A methionine lies amid a patch of small nonpolar side chains, flanked by arginines, on our target, a MarR family transcriptional regulator from Kyrpidia.

The target sequence: MKQMEPDPAGLERFFEHLQAVNRYVRGGWFGEPRRQPTRVQWIILRKLQRTGGCSVGELAQRVDVGPSAMSQMLDRLERVGWLSREPDPRDARGRTVRLTPRGEEVVRAVEQEWIRRLAKPFARLESDEQKQLLALMDKLAQFVREEGR

Facing it with two helices is a 68-residue minibinder: SPNYTPRTRRKLRAVERAIEDTKDIIAILKRALRDSGGSKTVKRLLKEAKLDLDYLKDYRLDVRRTND

Here is the predicted structure of the unmutated complex.
């Protein structure tokens, strides 16, 4: 296998296109959520979806903030009805944070809308091109995970 | 007073809520950055939130201009 020095102009073009696709997918208000979550709010909601619930401390650690800052972020999300904080059945002093049914709908709606918006331009790629792009993105994502967080 | 269509008014309300939420997050992250002594993760999240805010403000202008 040969390791080739990356073309700087190619990397700039890749980055510009990645940002353009991201802006397009995330653009506009599209239905069920009355608010689109911010990037940090999305990190929180997504972790809760993947885990089924976790502690305030685990969320604070994920974002690298103190408990007070995380509690303030959670207050906002609870006020809009996307999550709730409940007593932890395994720890009487702990709180388990979980998505509400509305929060689960928001996460699903955001992901479905992102997929829906991408589907049309993506379908203009030929079938082999779609498969090649996905394979290359899988590899790049793996290399990125190996390099860091 | 501008005569926005009902569709444009719905979009403006949604983007204004997103701007408000983003400003709130930025404020929280700024305080957290001071309290953490310069966390690299918090610095990155703050930079991203500021870029998101700029994007939302530009989008708001586009929504107003388009008005259908």
């Amino acid at each position: 296998m040969k390791q080739m020095e990356p073309d700087p102009a190619g990397l700039e073009r890749f980055f510009e296109h990645l940002q353009a696709v991201n802006r397009y997918v995330r653009g506009g208000w599209f239905g069920e959520p009355r608010r689109q979550p911010t990037r940090v709010q999305w990190i929180i909601l997504r972790k809760l979806q993947r885990t089924g619930g976790c502690s305030v401390g685990e969320l604070a650690q994920r974002v690298d903030v103190g408990p007070s800052a995380m509690s303030q972020m959670l207050d906002r999300l609870e006020r809009v009805g996307w999550l709730s904080r409940e007593p932890d059945p395994r720890d009487a002093r702990g709180r388990t944070v979980r998505l509400t049914p509305r929060g689960e709908e928001v996460v699903r709606a955001v992901e479905q809308e992102w997929i829906r918006r991408l589907a049309k331009p993506f379908a203009r790629l030929e079938s082999d091109e779609q498969k090649q792009l996905l394979a290359l993105m899988d590899k790049l994502a793996q290399f990125v995970r190996e390099e860091g967080r | 007073s501008p005569n926005y269509t009902p569709r444009t008014r719905r979009k403006l309300r949604a983007v204004e809520r997103a701007i408000e939420d983003t400003k709130d997050i930025i404020a929280i992250l700024k305080r957290a950055l001071r309290d953490s002594g310069g966390s690299k993760t918090v610095k990155r999240l703050l930079k991203e939130a500021k870029l998101d805010l700029d994007y939302l403000k530009d989008y708001r202008l586009d929504v107003r201009r388009t008005n259908d």

Every structure and binding effect here is computed, and none has been measured at the bench. Mutations are always in the binder, and each mutant is compared with the working design, the best so far.

What happens with asparagine in place of Asp21 and arginine in place of Asp52? On the first helix, Asp21 forms salt bridges with target Arg35 and Arg76; on the second, Asp52 pairs with target Arg39.

Prediction: The mutant comes out far behind, with no reliable bound structure. Removing two acids and adding a positive charge probably suits these arginines poorly.

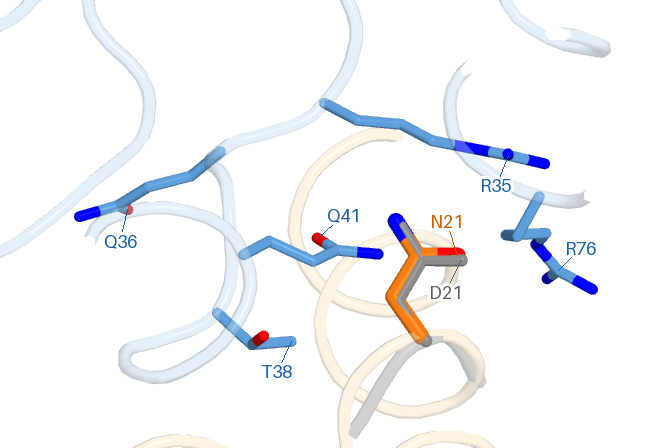
Asparagine (orange) in place of Asp21 (gray), overlaid on the earlier design's pose, with target Arg35 and Arg76 (blue). Each close-up shows one of several predicted models, with close polar atoms joined by dashes; the discussion ignores those that don't recur across predictions.

How about isoleucine in place of Thr22 and phenylalanine in place of both Val42 and Leu45? Thr22 grazes target Thr38, Val42 rests on target Asp64, and Leu45 meets target Val40 and Val63.

Prediction: The modelled interaction gets much weaker, and the binder's placement is uncertain. Two rings may crowd the second helix's contact surface, though no mutation is tested alone.

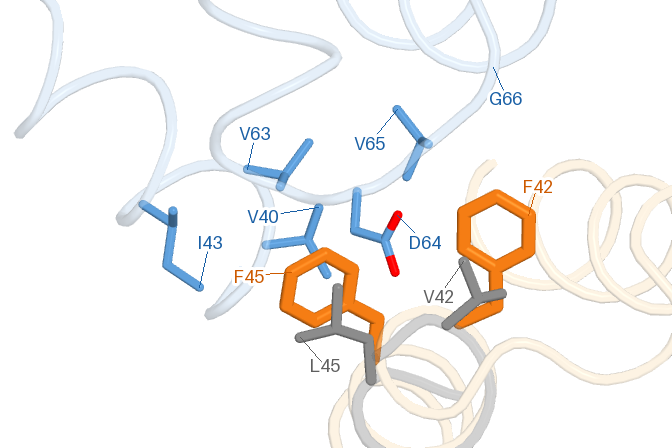
Phenylalanines in place of Leu45 and Val42, with target Val40, Val63 and Asp64.

What follows from lysine in place of both Ala14 and Ser39, with threonine in place of Asp52? Ala14 brushes target Arg34, loop residue Ser39 hydrogen-bonds to target Asp64, and Asp52 pairs with target Arg39.

Prediction: Predicted binding is greatly reduced, and no convincing complex emerges. Lost polar partners and extra positive charge near arginines could both contribute.

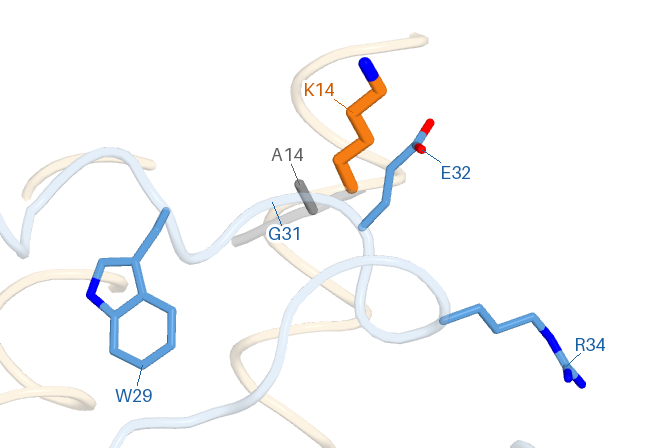
Lysine in place of Ala14, with target Glu32 and Arg34.

Leu29 lies against target Met73. What does valine in place of Leu29 do?

Prediction: It comes out behind, without a dependable docking position. The shorter, branched valine may fail to reach the methionine, and it also favors helices less.

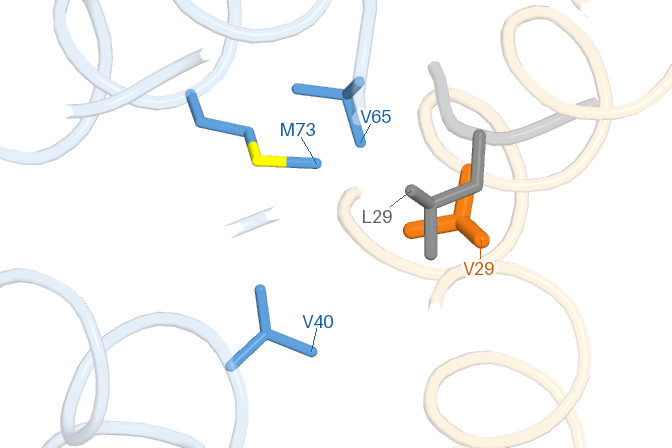
Valine in place of Leu29, with target Val40, Val65 and Met73.

What about isoleucine in place of both Ala14 and Glu48, plus glutamate in place of Asp24? Ala14 skims target Arg34, while Glu48 and Asp24 pair with target Arg39 and Arg76, respectively.

Prediction: Predicted binding is essentially unchanged, and the working design stays. Ile14 meets target Gly31, Glu24 keeps the salt bridge, and Ile48 touches target Arg39 without pairing charges. A new bridge from binder Arg10 to target Glu32 may help offset that loss.

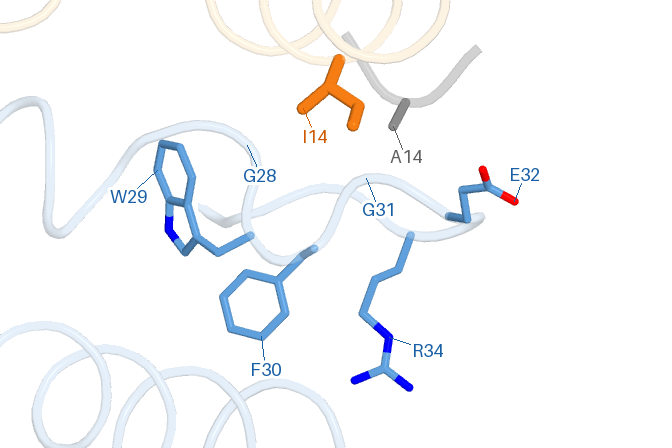
Isoleucine in place of Ala14, with target Gly31 and Arg34.

How does the binder fare with alanine in place of Val42, which leans on target Asp64?

Prediction: The mutant comes out about level and is set aside. Ala42 only grazes target Asp64 and Val65, while binder Ala18 gains contact with target Phe30. Valine's bulk seems dispensable.

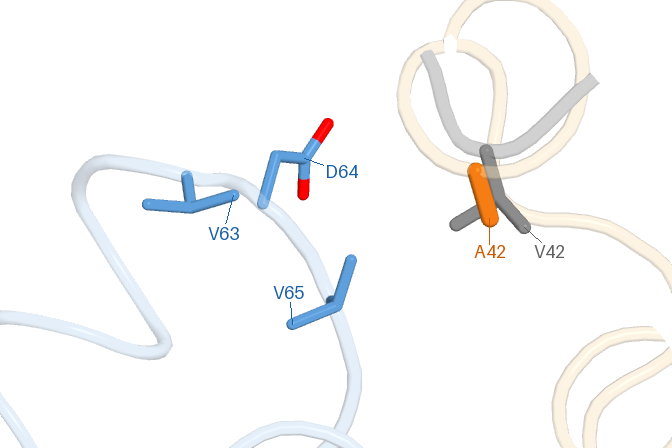
Alanine in place of Val42, with target Asp64 and Val65.

What if we have tyrosine in place of Asp21 and tryptophan in place of Leu29? The aspartate bridges target Arg35 and Arg76, and the leucine touches target Met73.

Prediction: Much weaker is the modelled interaction, with no trustworthy arrangement of the chains. Lost charge pairing and crowding by large rings are both plausible causes.

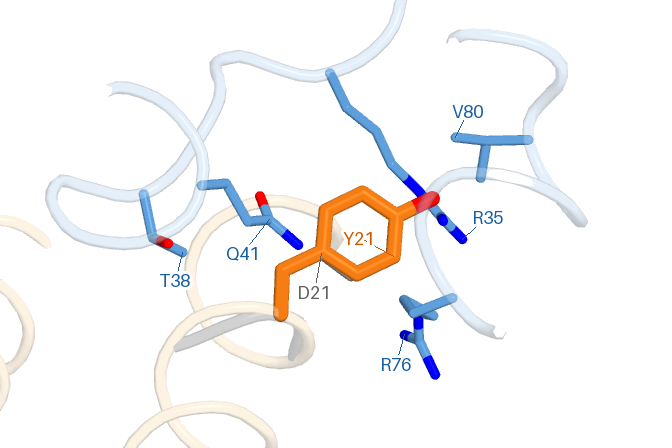
Tyrosine in place of Asp21, overlaid on the earlier design's pose, with target Arg35 and Arg76.

What comes of glutamine in place of Ala18, threonine in place of Ile25 and leucine in place of Ala32? Ala18 has no lasting partner, Ile25 covers target Thr38 and Val40, and Ala32 meets target Val65.

Prediction: The mutant falls far behind and cannot be placed reliably. Threonine may weaken nonpolar packing, or leucine may overfill alanine's space.

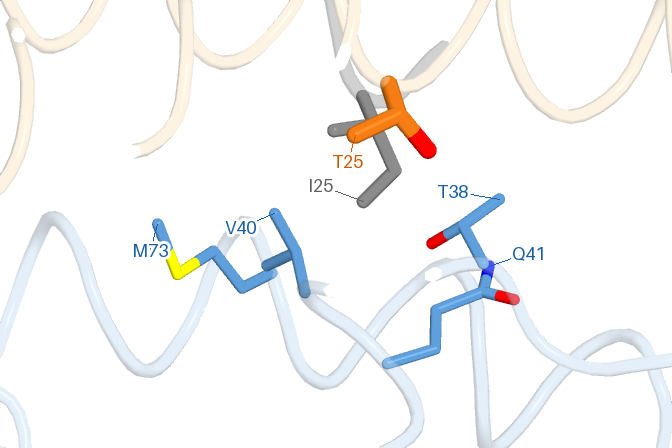
Threonine in place of Ile25, with target Thr38, Val40 and Met73.

How about tyrosine in place of Ala14 and glutamate in place of Arg17? Ala14 brushes Arg34 in a target loop, and Arg17 lies against target Arg35.

Prediction: Predicted binding is improved, and this becomes the working design. Tyr14 spreads over target Pro33, Arg34 and Arg35, and Glu17 forms a salt bridge with that Arg35. Binder Tyr59 also gains a hydrogen bond to the backbone of target Phe30. Broader packing, relief of like-charge repulsion, or both may explain the gain.

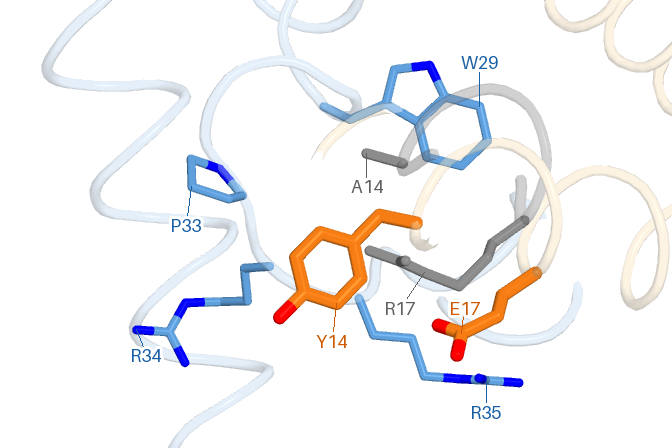
Tyrosine in place of Ala14 and glutamate in place of Arg17, with target Pro33, Arg34 and Arg35.

What do you expect from glutamate in place of Asp21, tyrosine in place of Asp52 and methionine in place of Tyr55? Asp21 engages target Arg35, Arg76 and Gln41, Asp52 pairs with target Arg39, and Tyr55 now rests on target Phe30.

Prediction: The modelled interaction gets weaker, leaving the bound geometry unresolved. Glu21 keeps its charge, so its extra length, the lost acid at 52 or the lost ring at 55 could be responsible.

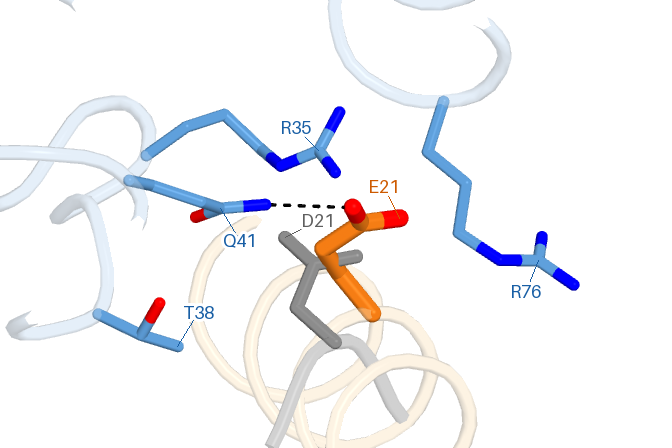
Glutamate in place of Asp21, with target Arg35, Gln41 and Arg76.

Ala18 now lightly touches target Thr38. What happens with asparagine in place of Ala18?

Prediction: This mutant comes out far ahead and is carried forward. Asn18 hydrogen-bonds to the backbone of target Gln36, probably securing the loop as a methyl group cannot. Binder Ile25 picks up target Thr38, although binder Leu45 leaves target Val63 and binder Tyr59 loses its hydrogen bond.

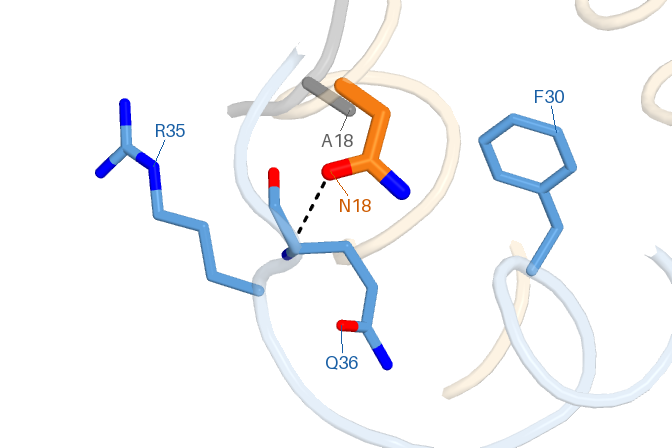
Asparagine in place of Ala18, with target Phe30, Arg35 and Gln36.

And lysine in place of Thr41, which sits against target Asp64?

Prediction: The modelled interaction hardly changes, so threonine stays. Lys41 touches target Val63 and Asp64 and hydrogen-bonds to the backbone of target Arg62, whose nearby positive charge may cancel the benefit.

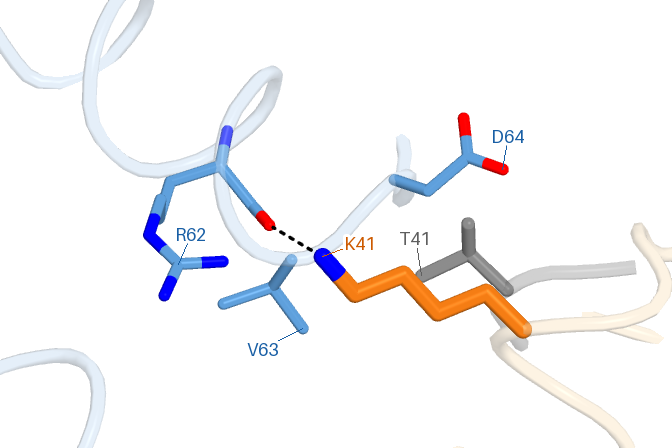
Lysine in place of Thr41, with target Arg62, Val63 and Asp64.

What about glutamine in place of Glu20, serine in place of Thr22 and glutamate in place of Asp52? Glu20 and Thr22 graze target Arg76 and Thr38, respectively, while Asp52 lies against target Arg39 in a salt bridge.

Prediction: The modelled interaction gets stronger, and all three join the working design. Gln20 has no stable partner, and Ser22 still only grazes. Glu52 trades the bridge for a hydrogen bond to the backbone of target Arg39 and contact with target Thr38. Its longer reach may help, but the credit cannot be divided.

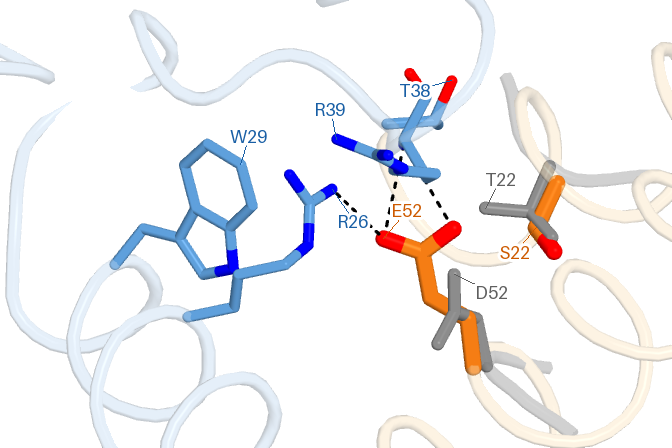
Glutamate in place of Asp52 and serine in place of Thr22, with target Thr38 and Arg39.

What follows from glutamine in place of Glu17 and proline in place of Glu48? Glu17 by now merely skims target Arg76, while Glu48 pairs with target Arg39.

Prediction: Predicted binding is sharply reduced. Gln17 rests on target Arg35, Pro48 finds no partner, and binder Ala32, Ser39 and Leu45 lose contacts along target residues 63 to 65. Proline probably distorts the second helix, besides removing a salt bridge.

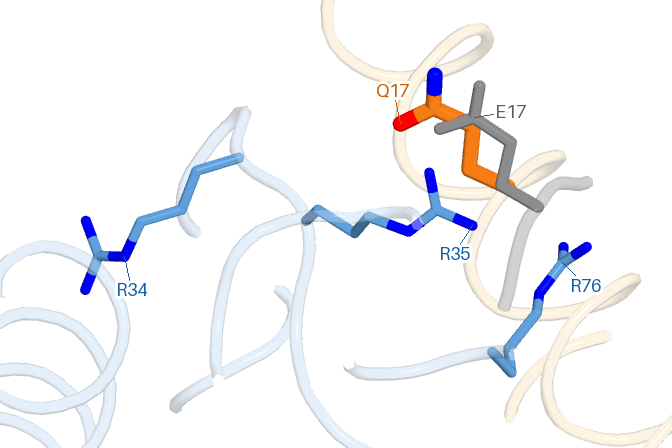
Glutamine in place of Glu17, with target Arg35 and Arg76.

What if glutamine in place of Glu17 comes with tyrosine in place of Glu52? Glu17 brushes target Arg76, and Glu52 holds target Thr38 and the Arg39 backbone.

Prediction: The pair comes out behind. Gln17 scarcely reaches target Arg35, and Tyr52 only skims target Arg26 and Gln36. Losing the backbone hydrogen bond may matter, as may losing two negative charges.

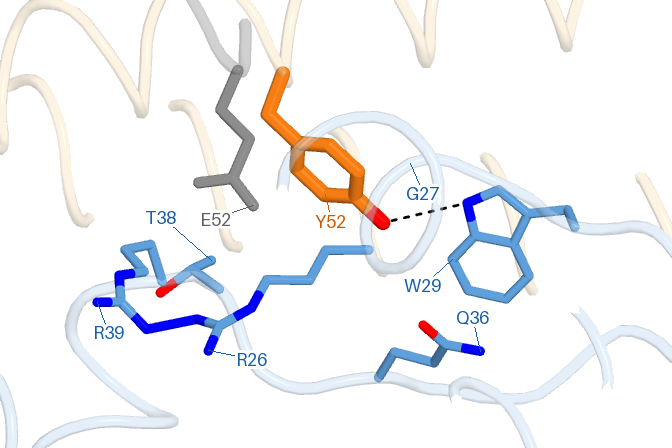
Tyrosine in place of Glu52, with target Arg26, Gln36 and Arg39.

Ser36, on the binder's first helix, has no consistent partner. What does arginine in place of Ser36 do?

Prediction: Predicted binding is about the same, and serine stays. Arg36 forms a salt bridge with target Asp64 and lies on target Val65, hydrogen-bonding to its backbone, while binder Leu45 loses target Val63. The contacts do not clearly explain the lack of gain.

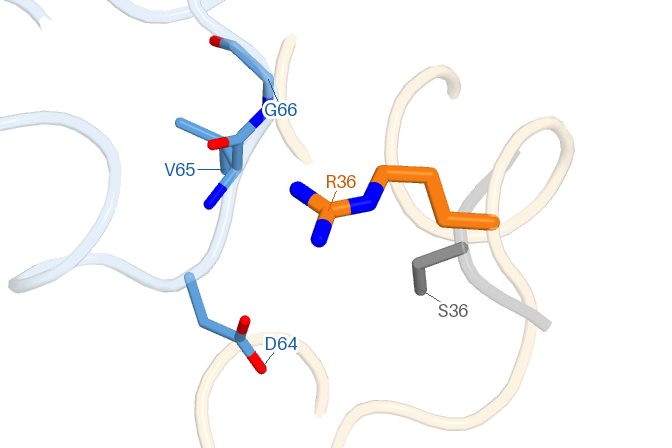
Arginine in place of Ser36, with target Asp64 and Val65.

How about alanine in place of Tyr14, serine in place of Val42 and lysine in place of Glu52? Tyr14 covers target Pro33 and Arg34, Val42 touches target Asp64, and Glu52 holds target Thr38 and Arg39.

Prediction: The mutant comes out far behind. Ser42 hydrogen-bonds to the backbone of target Asp64, but Ala14 and Lys52 only brush target Pro33 and Pro37, respectively. The missing ring and reversed charge are the likeliest causes.

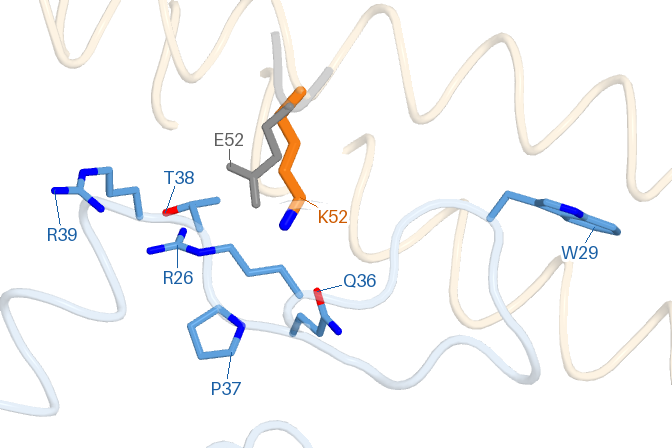
Lysine in place of Glu52, with target Pro37, Thr38 and Arg39.

The best design overall carries Tyr14, Glu17, Asn18, Gln20, Ser22 and Glu52, and comes out far ahead of the start in the prediction: SPNYTPRTRRKLRYVEENIQDSKDIIAILKRALRDSGGSKTVKRLLKEAKLELDYLKDYRLDVRRTND

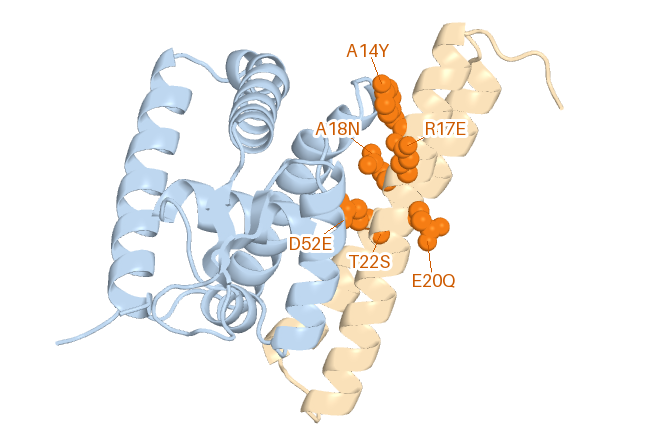
The final complex, target pale blue and binder pale orange, with side chains that differ from the start as orange spheres.

So what does this target want? The predictions favor a nonpolar center, with binder Ile25, Ile28 and Leu29 around target Met73, and binder Ala32 and Leu45 against target Val65 and Val63. Around it they favor acids: binder Asp21 pairs with target Arg76, while binder Glu48 and Glu52 engage the side chain and backbone of target Arg39. Binder Ser39 offers a hydroxyl to target Asp64, and binder Tyr55 and Leu56 cover target Phe30.

Near the target's loop, they favor a ring at binder position 14 together with an acid at 17, and asparagine at 18. That asparagine gives the only predicted gain traceable to one mutation, although its hydrogen bond is not among the final model's main contacts.

The predictions argue against shortening binder Leu29 to valine. Less certainly, since these mutations come in combinations, they disfavor replacing binder Asp21, a polar residue at 25, large rings at 29, 42 and 45, proline at 48, and positive charge at 52.